Substitutions in a nanobody directed at a Streptomyces immunity protein

The target is an immunity protein 35 domain-containing protein from Streptomyces, possibly just one domain of it: MLSKEEALDFAAALLRRVYPEKTDSLVMVPEKCVEYAYGWAIAFDWKEHIETGDWLLSPITSVVIVPHDGGKAHFPPSVLPVDDYMHRRASGDWPPKE

The starting binder is a nanobody (VHH) of 122 residues: QVQLAESGGGLVQAGGSLRLSCAASGRTDSISAMGWFRQAPGKERDFVAGIRVSDGSTYYADSVKGRFTITRDNYKNTLYLQMDSLKPEDTAVYYCKGHVVWGSHGFYYNVWGQGTLVTVSS

The predicted pose of the binder on its target:
């Protein structure tokens, strides 16, 4: 079971790798992180969005998934609400069949 | 998920008008805001206009205020951009963006259309 602090670290590492040009803008948002049975949904934002409130400066997605089971941090699929994705992963009902 | 499809671009003379459309499909009730952005060749994508779904508040870049009007048809889930008094500097690919709320905890993602070209000749 990962702590929130461990999950924040894994999520930040992924985000710096995926968005190297935005490393100085990255802000983790611990108060919005949510723990599920499958793992953590870790909230983040860009400094420019926080400072201005301008939604056009927001990140493409606001959340990274960090599994409890030792799986890699990743972005959730856009086809499902995050709650549904996390519950399916916890129950072993992933991936969906065509 | 949400898909966006733009239409209405084309060639127009300076001083003319165009209306762009962005049809939203999928889980459109999850859209919290929509907007138009544009990208000229070799430039970054710039904000043009936006609308918040909850209260209909509209926002415009200074360069288009008074010339462009953003509206949304809630029944058709279609975003419009009425562009009047067009100038050559308005030439760009115009993109529709949607801000989609994702789950019960306020998580979100942004979705983009494929773009529609507007060319304004002098």
């Amino acid at each position: 079971m990962l702590s929130k602090e461990e999950a924040l670290d894994f999520a930040a590492a992924l985000l710096r790798r995926v968005y190297p040009e935005k490393t100085d803008s990255l802000v983790m948002v611990p108060e919005k992180c949510v723990e599920y049975a499958y793992g953590w949904a870790i909230a983040f934002d860009w400094k420019e969005h926080i400072e201005t409130g301008d939604w056009l400066l927001s990140p493409i997605t606001s959340v990274v998934i960090v599994p409890h089971d030792g799986g890699k941090a990743h972005f959730p699929p856009s086809v499902l609400p995050v709650d549904d994705y996390m519950h399916r992963r916890a129950s072993g009902d992933w991936p969906p069949k065509e | 998920q949400v898909q966006l499809a733009e239409s209405g671009g084309g060639l127009v003379q300076a001083g003319g008008s165009l209306r762009l459309s962005c049809a939203a499909s999928g889980r459109t009730d999850s859209i919290s805001a929509m907007g138009w952005f544009r990208q000229a060749p070799g430039k970054e994508r710039d904000f043009v206009a936006g609308i918040r779904v909850s209260d209909g508040s509209t926002y415009y870049a200074d360069s288009v205020k008074g010339r462009f009007t953003i509206t949304r048809d809630n029944y058709k889930n279609t975003l419009y951009l009425q562009m009047d008094s067009l100038k050559p500097e308005d030439t760009a690919v115009y993109y529709c963006k949607g801000h989609v709320v994702w789950g019960s905890h306020g998580f979100y993602y942004n979705v983009w259309g494929q773009g529609t070209l507007v060319t304004v000749s002098s």

The site on the target takes in helical residues (Lys32, Trp55, Leu56, Val82), strand residues (Val34, Tyr36, Ala41, Ala43, Val63) and loop residues (Ser58 through Ser62, Ser78, Pro81). The nanobody meets it mainly through CDR3, with further contacts from CDR1 and the framework. Numbering runs sequentially along each chain and follows no antibody scheme.

None of these binders has been made or tested, so all structures and outcomes are computed predictions. Substitutions are always in the binder. Each variant is built on and compared with the template, the best design up to that point.

The predicted effect of Phe107Asp on binding is strongly negative. In the template this CDR3 phenylalanine rests against the target's Val34, Ala41, Val63 and Val82, a nonpolar patch. With aspartate, the complex cannot be modelled with confidence. A short, charged side chain would cover little of the patch and be costly to pull out of water, which probably explains the loss. The template keeps Phe107.

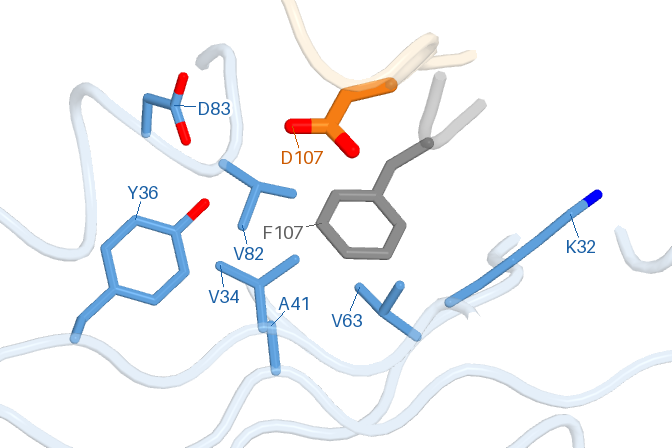
Phe107Asp with target Val34, Ala41, Val63 and Val82; in the close-ups the old side chain is gray, the new one orange and the target's residues blue. In every panel, a dashed line is a polar contact in that particular model; the description keeps to bonds found in a majority of the models.

With Tyr108Ser and Asn110His together in CDR3, predicted affinity increases. Ser108 gives up the tyrosine's packing against target Ser58, Pro59 and Ser62, but its backbone still hydrogen-bonds to Ser62. His110 keeps the asparagine's hydrogen bonds to target Ser58 and the backbone of Pro59 and Ile60, and adds packing against Pro59 and Ile60. Elsewhere, binder Arg27 loses its bond to the target's Val79 backbone, and binder Trp102 leaves target Pro76 and Pro77. A ring that both hydrogen-bonds and packs may suit this loop, though this variant cannot apportion the credit. Both substitutions enter the template.

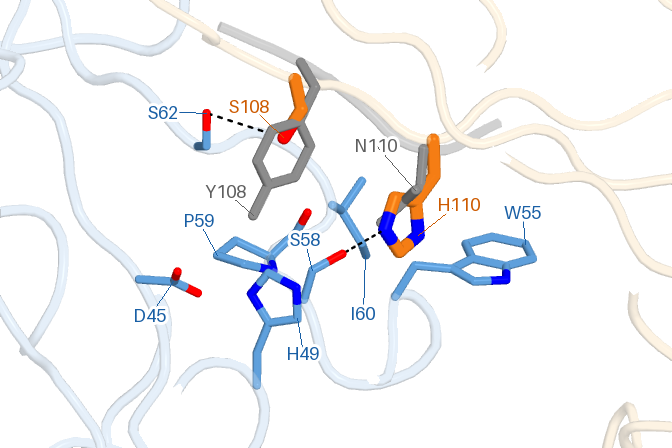
Tyr108Ser and Asn110His with target Ser58, Pro59, Ile60 and Ser62.

I'd call Phe107Ala a heavy loser for predicted binding. As with aspartate, no reliable arrangement of the two proteins emerges. Alanine carries no charge, so removing the ring is apparently damaging enough by itself: a methyl group cannot span the target's Val34, Ala41, Val63 and Val82. The template is unchanged.

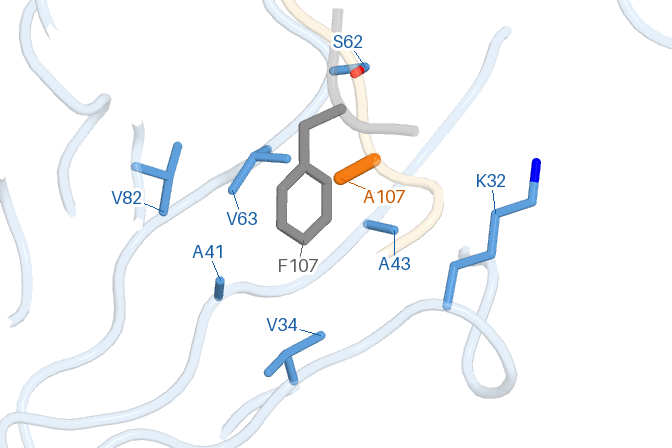
Phe107Ala with target Val34, Ala41, Ala43, Val63 and Val82.

With Phe107Trp applied, binding is predicted to be enhanced. Tryptophan retains the phenylalanine's nonpolar partners, reaches target Tyr36 and forms a hydrogen bond to the backbone of target Lys32. Meanwhile, binder Gln1 gains contact with target Leu80, and binder Trp102 trades target Pro81 for Val82. The substitutions at position 107 together suggest that the patch rewards a broad aromatic surface, with the indole NH offering a polar anchor that phenylalanine lacks. Trp107 is carried forward.

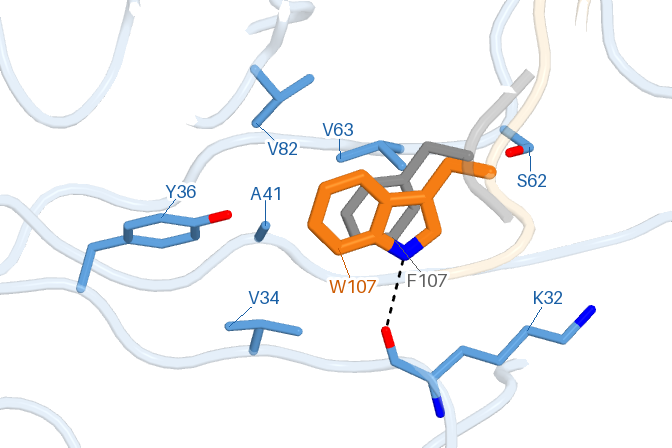
Phe107Trp with target Lys32, Val34, Tyr36, Ala41, Val63 and Val82.

The binder bearing Met34Gln in CDR1 and Arg52Ile in CDR2 outperforms the template in the predictions. Binder residue 34 only grazes target Trp55, before and after. Arg52 hydrogen-bonds to the backbone of target Gly53, whereas Ile52 loses that bond and just brushes Trp55. Binder Trp102 shifts back from target Val82 to Pro81. These contacts do not explain the gain, and neither substitution can be singled out. Both join the template.

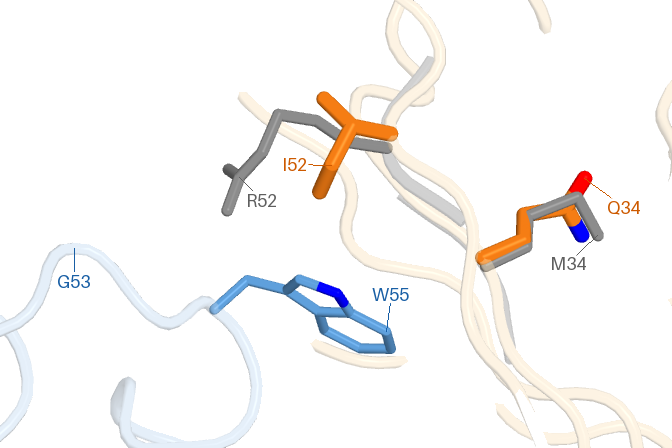
Arg52Ile and Met34Gln with target Gly53 and Trp55.

The computed effect of Ala33Tyr combined with Trp102His is strongly negative. In the template, Ala33 of CDR1 sits against target Trp55, and Trp102 of CDR3 against target Pro81. The variant yields no trustworthy complex. Tyrosine may be too bulky for the space that alanine occupies, or the smaller, more polar histidine may be a poor partner for a nonpolar surface. Either could be responsible, and neither is kept.

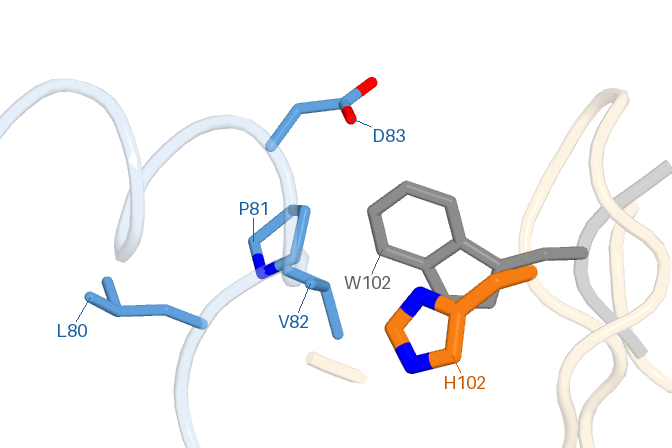
Trp102His with target Leu80, Pro81, Val82 and Asp83.

In the event of Gly35Ser plus His110Tyr, affinity is expected to fall sharply. Binder Gly35 lies at the fringe of target Trp55, while His110 is closely engaged with target Ser58, Pro59 and Ile60. After the change, the binder's placement is too uncertain to read contacts from. Tyrosine is longer than histidine and has no ring nitrogens, so it may fit that loop badly, but a new side chain at position 35 could equally be the problem. The template stands.

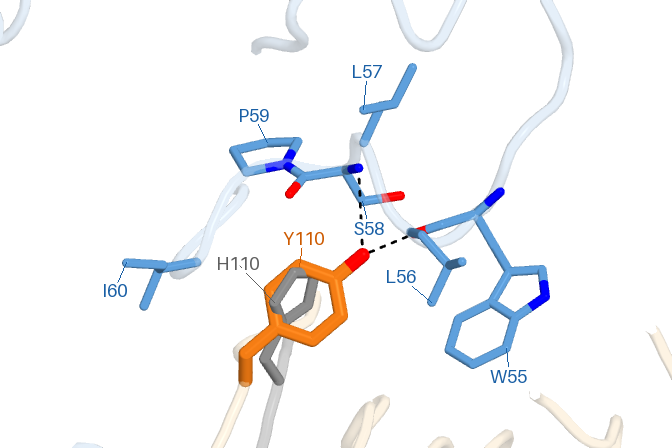
His110Tyr with target Trp55, Ser58, Pro59 and Ile60.

I'd call Lys97Ser a loser by a wide margin for modelled binding. Lys97, at the base of CDR3, lies against target Trp55, which serine hardly reaches. Other contacts go too: binder Tyr59 loses a hydrogen bond to Trp55, binder Gln1 loses its bond to the target's Leu80 backbone, and His110 stops packing against target Pro59. Lysine offers an indole ring both a long hydrocarbon stem and a positive charge, and the scattered losses suggest that it also helps seat the whole binder. Lys97 stays.

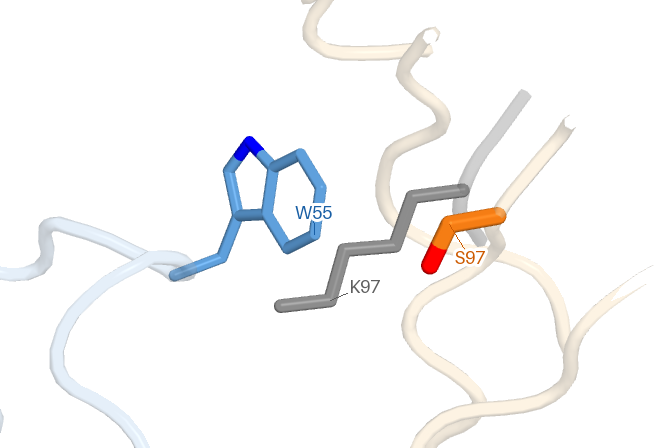
Lys97Ser with target Trp55.

With His99Phe and His110Asn applied in CDR3, predicted binding is reduced. Phe99 still contacts target Trp55, but only rests against target Ser58, to which histidine forms a hydrogen bond. Asn110, a return to the starting residue, keeps its bonds to Ser58 and the backbone of target Ile60. It loses the bond to the target's Pro59 backbone and the packing against Pro59 and Ile60. Each position gives something up, so this variant alone cannot say which matters. It is set aside.

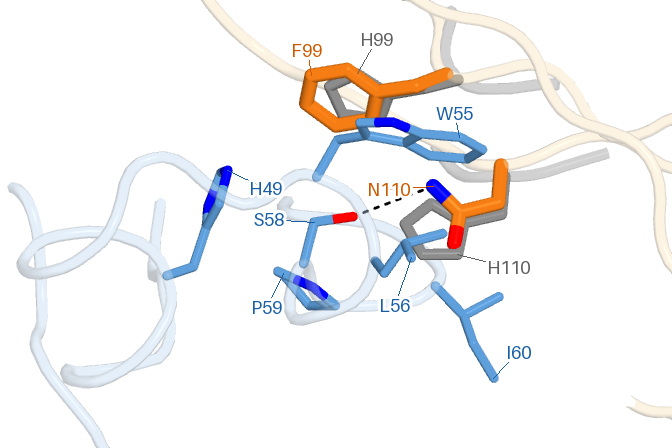
His99Phe and His110Asn with target Trp55, Ser58, Pro59 and Ile60.

The binder bearing His99Phe alone is predicted to perform much like the template. The ring stays against target Trp55, and losing the hydrogen bond to target Ser58 has little apparent cost. This points to His110Asn as the likely cause of the previous decline, and supports the idea that histidine's closer fit to target Pro59 and Ile60 is useful. With nothing gained, the template retains His99.

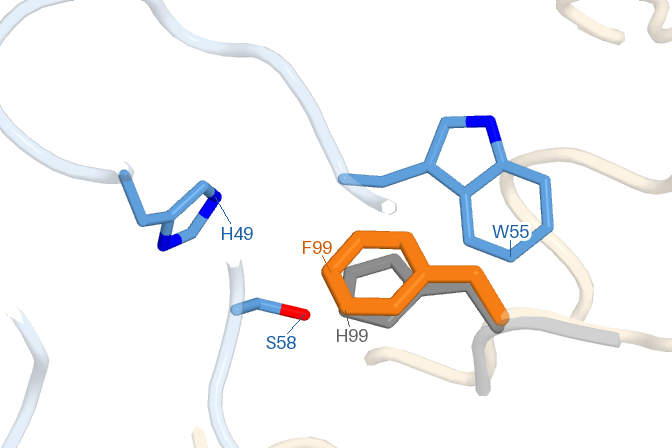
His99Phe with target His49, Trp55 and Ser58.

The effect of Trp102Tyr on binding is computed to be positive. Where tryptophan leans on target Pro81, tyrosine leans on the neighbouring Val82, which binder Trp107 also contacts. A somewhat smaller aromatic ring may settle more comfortably at this edge of the nonpolar patch. That is tentative, since tryptophan also reaches Val82 in an earlier template and the contacts alone do not account for the gain. Tyr102 becomes part of the template.

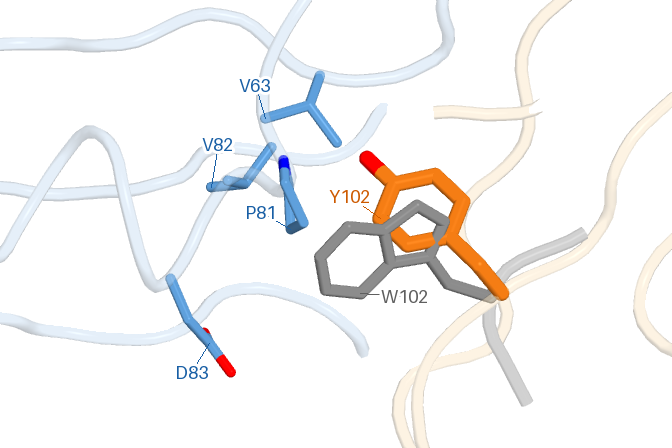
Trp102Tyr with target Val63, Pro81, Val82 and Asp83.

When Gly35Tyr is paired with Ser108Leu, predicted affinity drops steeply. No dependable complex is obtained, so the fate of the backbone hydrogen bonds from binder Ser108 to target Ser62 is unknown. Position 108 holds a tyrosine in the starting design, so bulk alone is a weak argument against leucine. A large ring in place of Gly35, near target Trp55, is a plausible source of crowding, although the pair does not isolate it. Both are discarded.

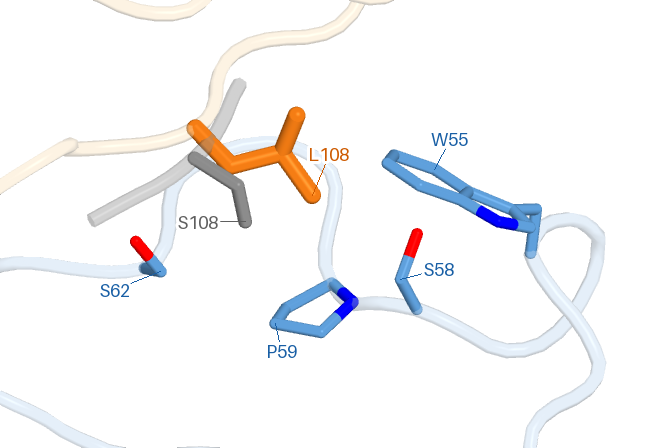
Ser108Leu with target Trp55, Ser58, Pro59 and Ser62.

I'd call Gln34Glu neutral for predicted binding. Glutamine and glutamate at this CDR1 position make equally marginal contact with target Trp55. They are nearly the same shape, and the added charge seems to meet nothing on the target that attracts or repels it. Gln34 remains.

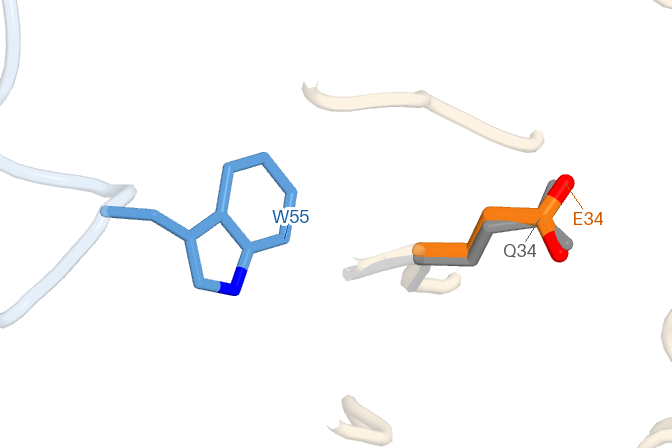
Gln34Glu with target Trp55.

With Ile52Thr applied, binding is expected to be maintained. Isoleucine's faint contact with target Trp55 disappears, and threonine finds no lasting partner on the target. The earlier gain with Met34Gln and Arg52Ile therefore probably does not rest on hydrophobic packing by Ile52. The template keeps isoleucine.

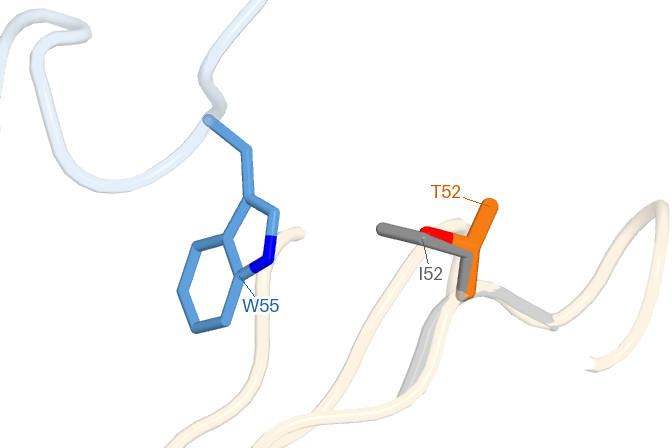
Ile52Thr with target Trp55.

The binder bearing Gly35Ser and Tyr109His falls far short of the template in the predictions. Ser35 presses against target Trp55, which glycine only skirts. In CDR3, His109 contacts target Thr61 just as tyrosine does, while binder His99 loses its hydrogen bond to target Ser58. These modest changes hardly explain so large a decline. Every variant that replaces Gly35 fares badly, which suggests little room for a side chain there, but each also carries another substitution. Gly35 and Tyr109 are retained.

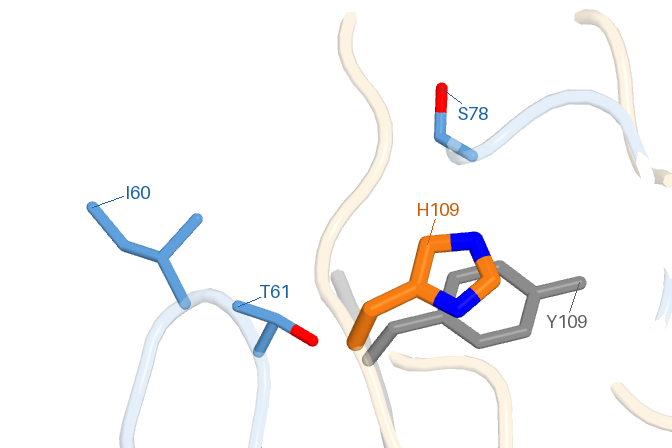
Tyr109His with target Ile60, Thr61 and Ser78.

The modelled effect of Ile52Glu together with His99Met is negative. Glu52 is as peripheral to target Trp55 as isoleucine is. Met99 keeps contact with Trp55 but lacks the hydrogen bond to target Ser58. Phenylalanine loses the same bond without penalty, so likelier causes are the absence of a flat ring at position 99 or the negative charge at position 52. The variant cannot distinguish them, and it is not adopted.

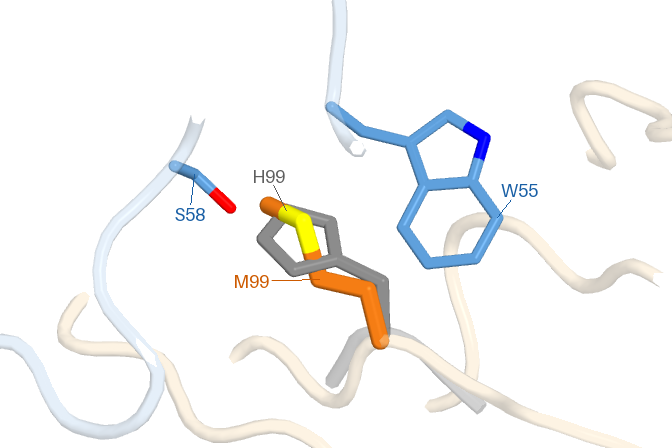
His99Met with target Trp55 and Ser58.

In the event of Gly98Ser and Ser108Lys, both in CDR3, affinity is predicted to decrease greatly. In the template, Gly98 lies just within reach of target Trp55, and Ser108 holds target Ser62 through its backbone. The variant cannot be placed on the target with any confidence. Losing glycine might distort the base of CDR3, or lysine's charge might be unwelcome beside the target loop, but neither idea is tested separately. The template is left as it is.

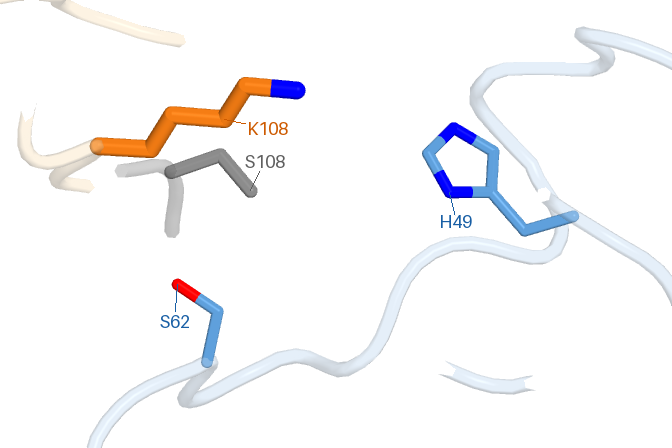
Ser108Lys with target His49 and Ser62.

The best design overall is the template established by Trp102Tyr, carrying Met34Gln, Arg52Ile, Trp102Tyr, Phe107Trp, Tyr108Ser and Asn110His. It is predicted to bind far better than the starting nanobody, and its interface is modelled with confidence.

Its sequence is: QVQLAESGGGLVQAGGSLRLSCAASGRTDSISAQGWFRQAPGKERDFVAGIIVSDGSTYYADSVKGRFTITRDNYKNTLYLQMDSLKPEDTAVYYCKGHVVYGSHGWSYHVWGQGTLVTVSS

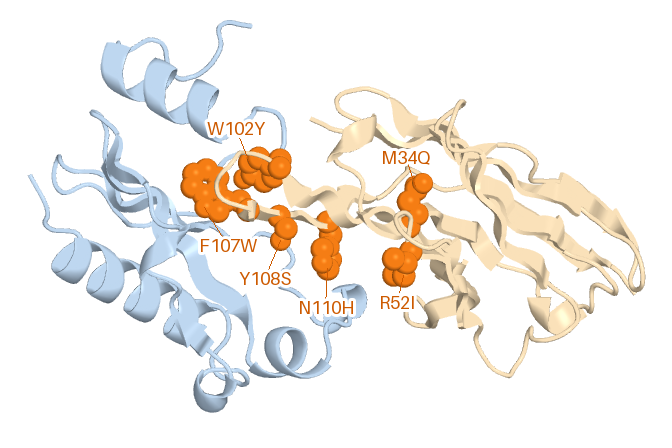
The whole final complex, with the target in pale blue, the binder in pale orange and the side chains that differ from the start as orange spheres.

For this target, the predictions favor a large aromatic residue at binder position 107. Tryptophan does best of those tried, covering the target's Val34, Ala41, Val63 and Val82 and hydrogen-bonding to its Lys32 backbone. Beside it, they favor tyrosine over tryptophan at binder position 102, against target Val82. Along the target loop from Ser58 to Ser62, they favor histidine at binder position 110, which combines hydrogen bonds with packing. Serine suffices at binder position 108, where the backbone makes the bonds, and Tyr109 lies against target Thr61.

Around target Trp55, the predictions favor the long side chain of binder Lys97 and accept either histidine or phenylalanine at position 99. Binder Ala33 also meets Trp55, and the framework's Phe37 and Phe47 cover target Leu56. Binder positions 34 and 52 are peripheral and tolerate glutamate and threonine, respectively.

The clearest changes to avoid are alanine or aspartate at binder position 107 and serine at 97. The predictions also lean toward leaving binder Ala33, Gly35 and Gly98 small, with Gly35 the most consistent case, although that evidence comes entirely from paired substitutions.